A nanobody against a phage tail tube protein

The nanobody covered a largely helical surface on the tail tube protein of an unclassified Caudoviricetes phage, along with an adjoining loop and an extended stretch near the C terminus. All structures and effects described here came from calculation, and none was measured in the laboratory.

Target sequence: MTNTIKHFKCGDTEYPLAFTMNVIEKIQDKYGSYEKWGDMTDSKKQEPNIGALKFGITEMINEGIDIENENLETKREFLKAKQVGRLITELGIKRLADEVQETVIESTKNNEEEKNV

Starting nanobody: QVQLQESGGGLVQAGSSLRLACAATGSISNIIYMGWYRQAPGKQRGMVAIILPFLFDKYADSVKGRFTISRDNAKNTVYLQMNSLKPEDTATYYCHAVQFTLEDGKLELYAYWGQGTQVTVSS

Predicted structure:
Amino acid sequence: MTNTIKHFKCGDTEYPLAFTMNVIEKIQDKYGSYEKWGDMTDSKKQEPNIGALKFGITEMINEGIDIENENLETKREFLKAKQVGRLITELGIKRLADEVQETVIESTKNNEEEKNV
Amino acid sequence: QVQLQESGGGLVQAGSSLRLACAATGSISNIIYMGWYRQAPGKQRGMVAIILPFLFDKYADSVKGRFTISRDNAKNTVYLQMNSLKPEDTATYYCHAVQFTLEDGKLELYAYWGQGTQVTVSS
Repeated sequence: MTNTIKHFKCGDTEYPLAFTMNVIEKIQDKYGSYEKWGDMTDSKKQEPNIGALKFGITEMINEGIDIENENLETKREFLKAKQVGRLITELGIKRLADEVQETVIESTKNNEEEKNV
Repeated sequence: QVQLQESGGGLVQAGSSLRLACAATGSISNIIYMGWYRQAPGKQRGMVAIILPFLFDKYADSVKGRFTISRDNAKNTVYLQMNSLKPEDTATYYCHAVQFTLEDGKLELYAYWGQGTQVTVSS
């Protein structure tokens, strides 16, 4: 998995997103499996769980912050869940979902072809 | 570790419908997403529709409102319902999956592709 980082703006502030094994691990630790988290965030069968949506977004933003901090003298603080909730309110969930989904897809393109049978 | 088998392609006239199926077999746990890509001769392979966790299925703009992606209750088969087909939909359609799995002591994301199924739409 690569350090593909996507950025989005909210007001004057730019936020990173990254999808790595660290994000998948956090999801597994909290929800038991990636699949269970997927079921909770799926809008087609039931109302998506807001906490699960926020958790995924928060971990992806904070992974991006952590990666970028490697090159910064003054480290950026991680976002708390409430701050992410406010981003969702400000931007709307559809736009933020597009950003998240593109980040996941782009992360897999960097591993494309090496494991295809 | 995952094998993907497409079916349902064919030759149809414009305005017709087709339903593609993609059966996943093998070690199929921890699929990150599944979906459909297509490639016409001389073009790059492009996304058509993907089922991801996180709210919404994702569609290419050119197929929105005409194509619907779905997964059956077994979660081992993904379908693409293609309505109001146009000649520009002519392509080889590939099933695609990304899996999070452990192989040879390494926990990584792996991309898999089916062999493809031809869809030809005549005017």

Residues are numbered sequentially along each chain, not by an antibody scheme. Every replacement was made in the nanobody, and each mutant was compared with the baseline, the best design up to that point.

Replacing Tyr110 with Val in CDR3 left the prediction essentially unchanged. The tyrosine had rested against target Lys115, whereas valine found no lasting partner, so that contact seemed dispensable.

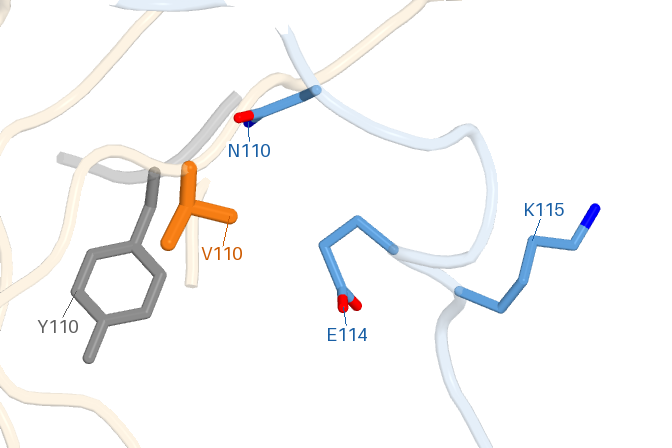
Tyr110 to Val near target Glu114 and Lys115, with the old side chain gray, the new one orange and target residues blue. Here and below, any dashes link polar atoms that lie close in one sampled model; only those that persist from model to model count as bonds in the text.

A CDR3 mutant combining Phe100 to Ala, Ala111 to Ile and Tyr112 to Phe came out behind in the prediction. Phe100 had covered target Met21 and Ile24, but alanine only grazed Ile24. The new isoleucine met target Asn111 and formed a backbone hydrogen bond with Lys115, which Phe112 also touched. Lost hydrophobic cover may have outweighed these gains, although no replacement was isolated.

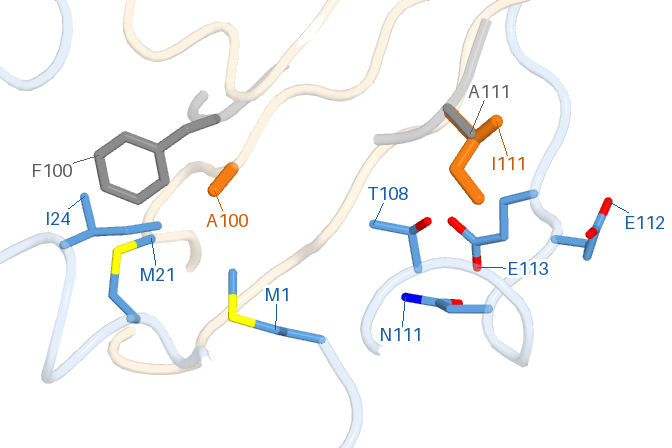
Ala111 to Ile and Phe100 to Ala, with target Met21, Ile24 and Asn111.

Ala111 to His, on its own, was favored by the calculation. Alanine had only brushed target Glu112 and Lys115. Histidine reached target Thr108 and Glu114 and hydrogen-bonded to the Thr108 backbone, suggesting that a polar ring suited this polar stretch. The mutant became the baseline.

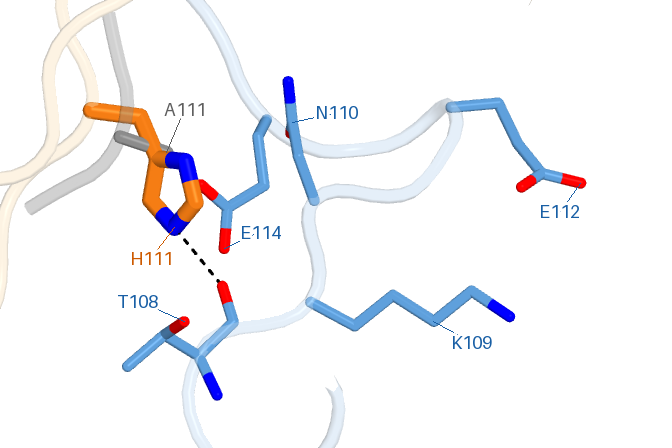
Ala111 to His, with target Thr108, Glu112 and Glu114.

Leu109 to Trp in CDR3 made no clear difference to the prediction. The indole kept leucine's contact with target Thr108, exchanged Met1 for Phe19 and Ile24, and hydrogen-bonded to the backbone of Ser107. Nanobody Ile50 meanwhile lost target Ile105, so gains and losses may have cancelled.

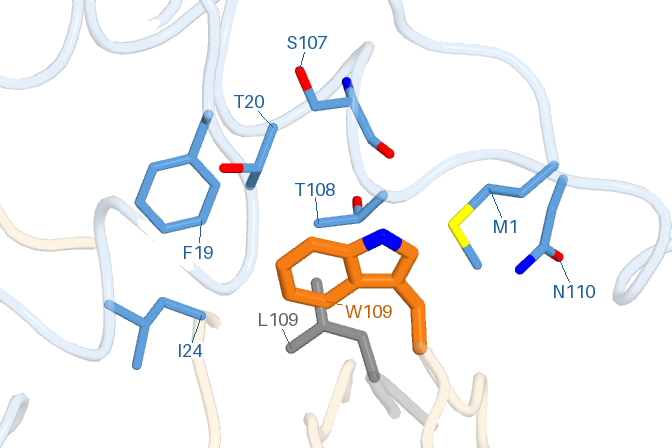
Leu109 to Trp, with target Met1, Phe19, Ile24, Ser107 and Thr108.

Together, Ile32 to Phe in CDR1, Pro53 to Asn in CDR2 and Val98 to Gln in CDR3 were strongly disfavored. Phe32 added contacts with target Ile24 and Thr108, and Gln98 stayed against Thr108. Asparagine, however, gave up proline's contacts with target Tyr34 and Trp37 and its backbone hydrogen bond to Gln101. Nanobody Lys58 also lost its salt bridge to target Glu102. A disturbed CDR2 was a plausible cause, but no single replacement could be blamed.

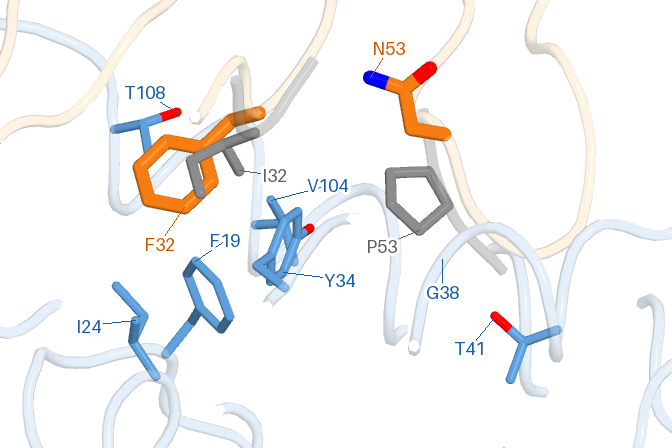
Ile32 to Phe and Pro53 to Asn, with target Phe19, Ile24, Tyr34 and Gly38.

The combination of Tyr33 to Phe in CDR1 with Ile50 to Leu and Leu52 to Phe in CDR2 was predicted to bind more tightly. Phe33 still lay against target Val104 and Ile105, without tyrosine's hydrogen bond to Thr108, and Leu50 kept Ile105. Phe52 retained target Gln101 and Ile105, adding Val104 and a backbone hydrogen bond to Lys44. Fuller nonpolar cover of this helix may have helped, though the credit could not be divided. All three joined His111 in the baseline.

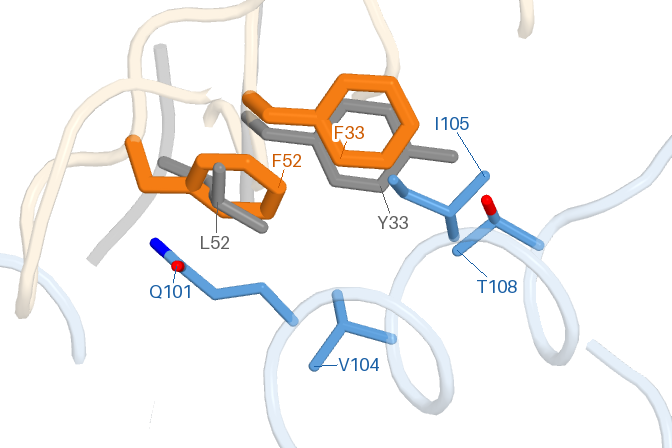
Leu52 to Phe and Tyr33 to Phe, with target Gln101, Val104, Ile105 and Thr108.

Asn30 to Thr in CDR1 came out behind in the prediction. Threonine touched target Tyr34 and Glu35, but the backbone hydrogen bond to Glu35 disappeared, as did the contact of nanobody Phe100 with Tyr34. Asparagine may have supported a better-fitting loop shape.

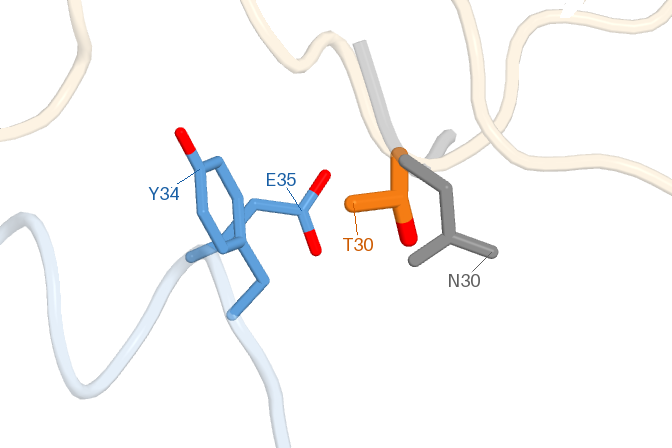
Asn30 to Thr, with target Tyr34 and Glu35.

The calculation was indifferent to Phe33 to Leu. The ring had lain on target Val104 and Ile105, while leucine only skimmed Ile105 and Thr108. Nanobody Ile32 and Phe54 picked up target Thr108 and Val104, respectively, perhaps compensating.

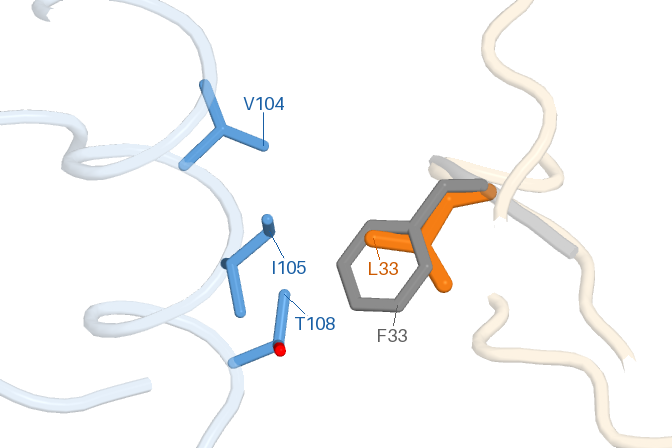
Phe33 to Leu, with target Val104, Ile105 and Thr108.

Ile32 to Leu came out level with the baseline. Both isomers contacted target Phe19 and Tyr34 and made a backbone hydrogen bond to Tyr34, so this aromatic patch apparently accepted either branching pattern.

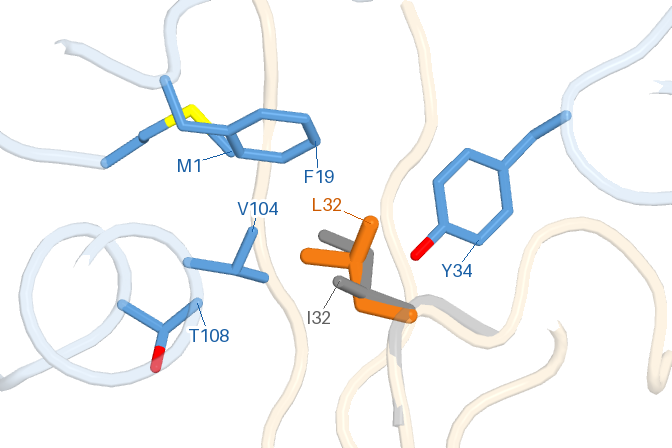
Ile32 to Leu, with target Phe19 and Tyr34.

With Leu55 replaced by Gly in CDR2, the nanobody was predicted to bind more weakly. Backbone hydrogen bonds to target Thr41 and Ser43 survived, but the one to Lys44 went, along with side-chain contacts to target Leu53, Ala97, Val100 and Gln101. Glycine probably left this mostly hydrophobic pocket unfilled.

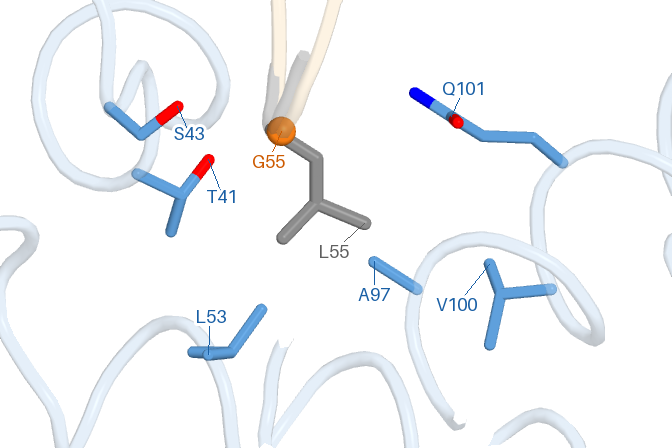
Leu55 to Gly, with target Thr41, Ser43, Leu53, Ala97, Val100 and Gln101.

Phe56 to Leu in CDR2 was disfavored by the calculation. Leucine preserved the contacts with target Ser43, Lys94 and Ala97 and the backbone hydrogen bond to Gln101, but no longer reached Ile93. The longer, flatter ring evidently spanned this site better.

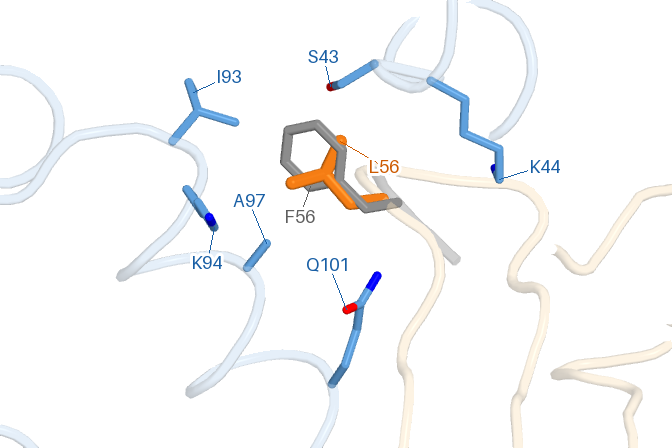
Phe56 to Leu, with target Ser43, Ile93, Lys94, Ala97 and Gln101.

Phe52 to Tyr fell far behind in the prediction. Tyrosine remained against target Gln101 and Val104 but lost Ile105 and the backbone hydrogen bond to Lys44. In CDR1, the backbone bonds to target Tyr34 and Glu35 also vanished. A site that had accommodated leucine and phenylalanine seemingly could not take the added hydroxyl without shifting both loops.

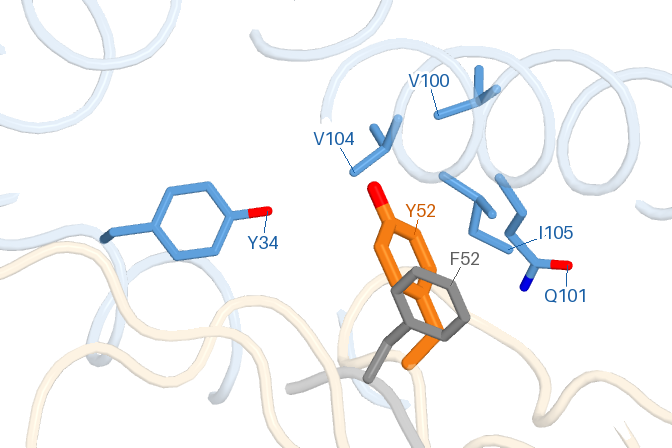
Phe52 to Tyr, with target Tyr34, Gln101, Val104 and Ile105.

Lys58 to Arg in CDR2 was neither favored nor disfavored. Arginine kept the salt bridges to target Asp98 and Glu102 while trading Ile105 for Gln101. Either positive side chain appeared to satisfy this acidic pair.

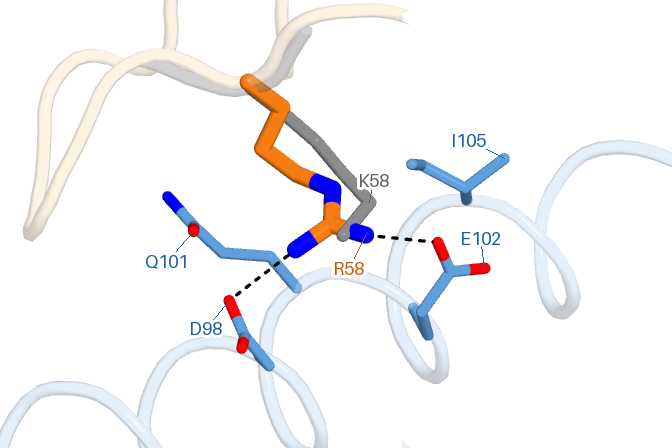
Lys58 to Arg, with target Asp98, Gln101, Glu102 and Ile105.

Asp57 to Asn in CDR2 came out ahead in the prediction and entered the baseline. Asparagine stayed against target Lys44 but gave up aspartate's salt bridge, while nanobody His111 gained a backbone hydrogen bond with target Lys115. The local contacts did not explain the gain, although shedding a negative charge may have helped near an acidic helix.

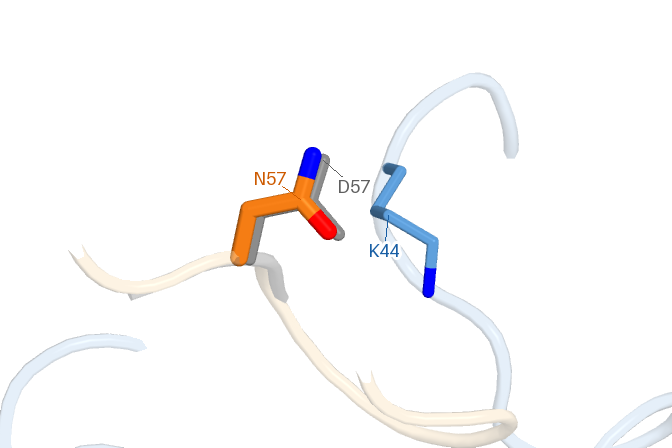
Asp57 to Asn, with target Lys44.

Ile32 to Leu, repeated on the baseline containing Asn57, again left the prediction about where it was. The contacts with target Phe19 and Tyr34 persisted, including the backbone hydrogen bond, which supported the earlier reading.

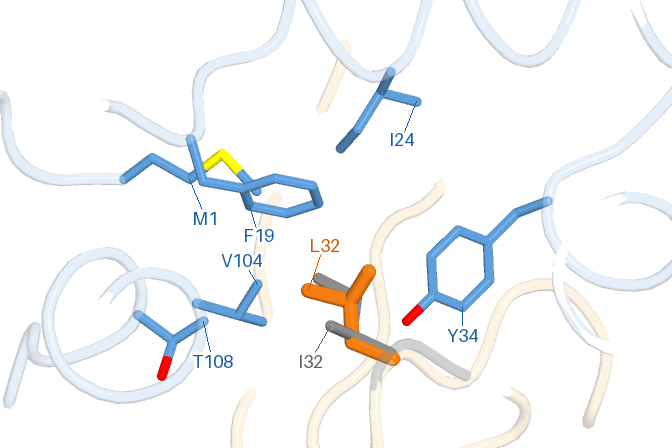
Ile32 to Leu in the Asn57 design, with target Phe19 and Tyr34.

Ser29 to Asp in CDR1 had no appreciable predicted effect. Serine had made only glancing contact with target Glu35, and aspartate placed a like charge beside it. Water may have screened the repulsion at this edge of the interface.

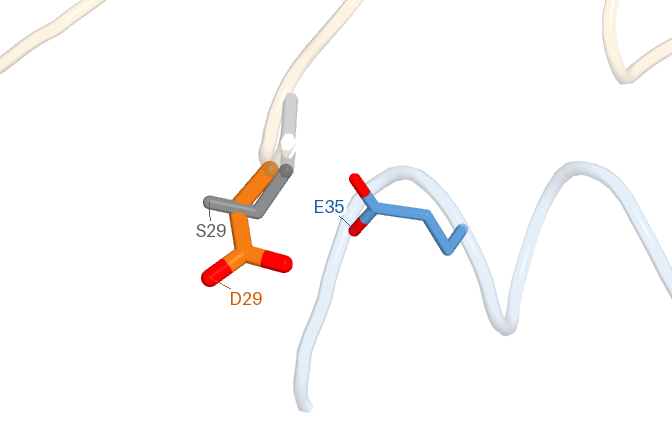
Ser29 to Asp, with target Glu35.

For Glu108 to Leu in CDR3, predicted binding was about the same. Glutamate had scarcely reached target Met21, and leucine made no persistent contact, so the added hydrophobicity presumably had nothing to act on.

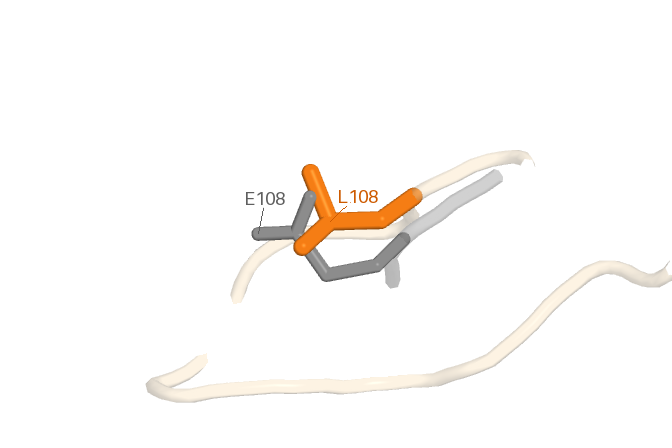
Glu108 to Leu, with no target residue close enough to be drawn.

Leu55 to Pro was predicted to bind much more weakly. Proline touched target Pro48 and Leu53 but lost Ala97, Val100 and Gln101, and the backbone hydrogen bonds from this position to Thr41, Ser43 and Lys44 all disappeared. Proline lacks an amide hydrogen and restricts the chain, so it probably spoiled the backbone pairing that glycine had partly preserved.

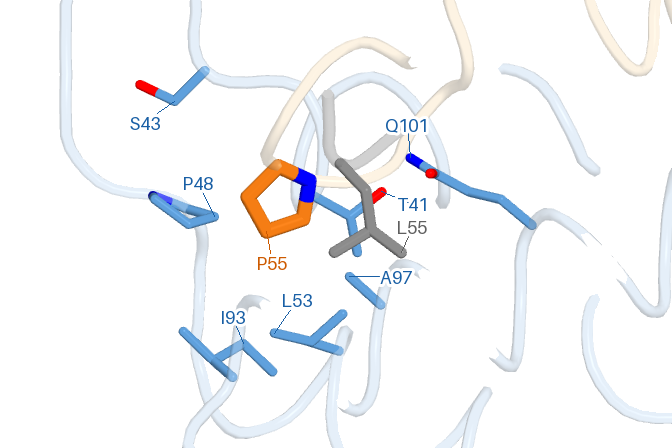
Leu55 to Pro, with target Thr41, Ser43, Pro48, Leu53, Ala97 and Gln101.

The best design overall carried Tyr33 to Phe, Ile50 to Leu, Leu52 to Phe, Asp57 to Asn and Ala111 to His. It came out far ahead of the starting nanobody in the prediction, and its interface was modelled with confidence.

Final nanobody: QVQLQESGGGLVQAGSSLRLACAATGSISNIIFMGWYRQAPGKQRGMVALIFPFLFNKYADSVKGRFTISRDNAKNTVYLQMNSLKPEDTATYYCHAVQFTLEDGKLELYHYWGQGTQVTVSS

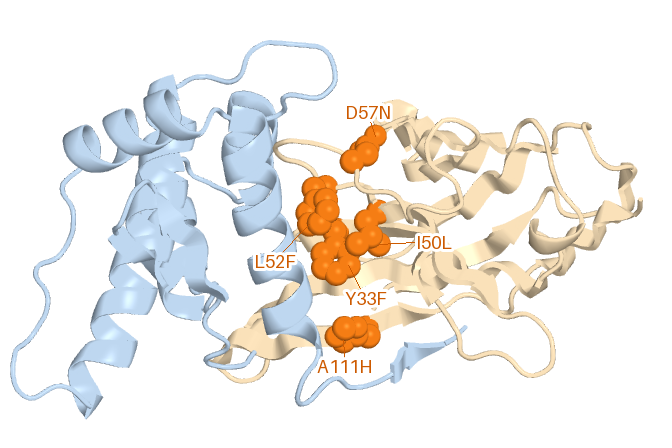
The final complex, with the target pale blue, the nanobody pale orange and the side chains that differ from the start as orange spheres.

The predictions favored a binder anchored by CDR2, with nonpolar side chains against the target helix from Ile93 to Thr108 and backbone hydrogen bonds to the loop from Thr41 to Lys44. In the nanobody, this meant Phe52 over target Val104 and Ile105, Leu55 in the pocket beside Ala97 and Val100, and Phe56 reaching Ile93. Position 57 did better as a neutral amide than as an acid, and either Lys or Arg at 58 matched target Asp98 and Glu102.

Around this core, the calculation preferred Asn to Thr at nanobody position 30 and His to Ala at 111, where the ring bonded to the target backbone. It accepted Ile or Leu at 32 and Phe or Leu at 33, and was insensitive to the replacements tried at 29, 108, 109 and 110. It argued against a hydroxyl on the ring at 52, Gly or Pro at 55, and a smaller side chain at 56. Keeping nanobody Pro53 and Phe100 also looked prudent, although each was replaced only in combination with other residues.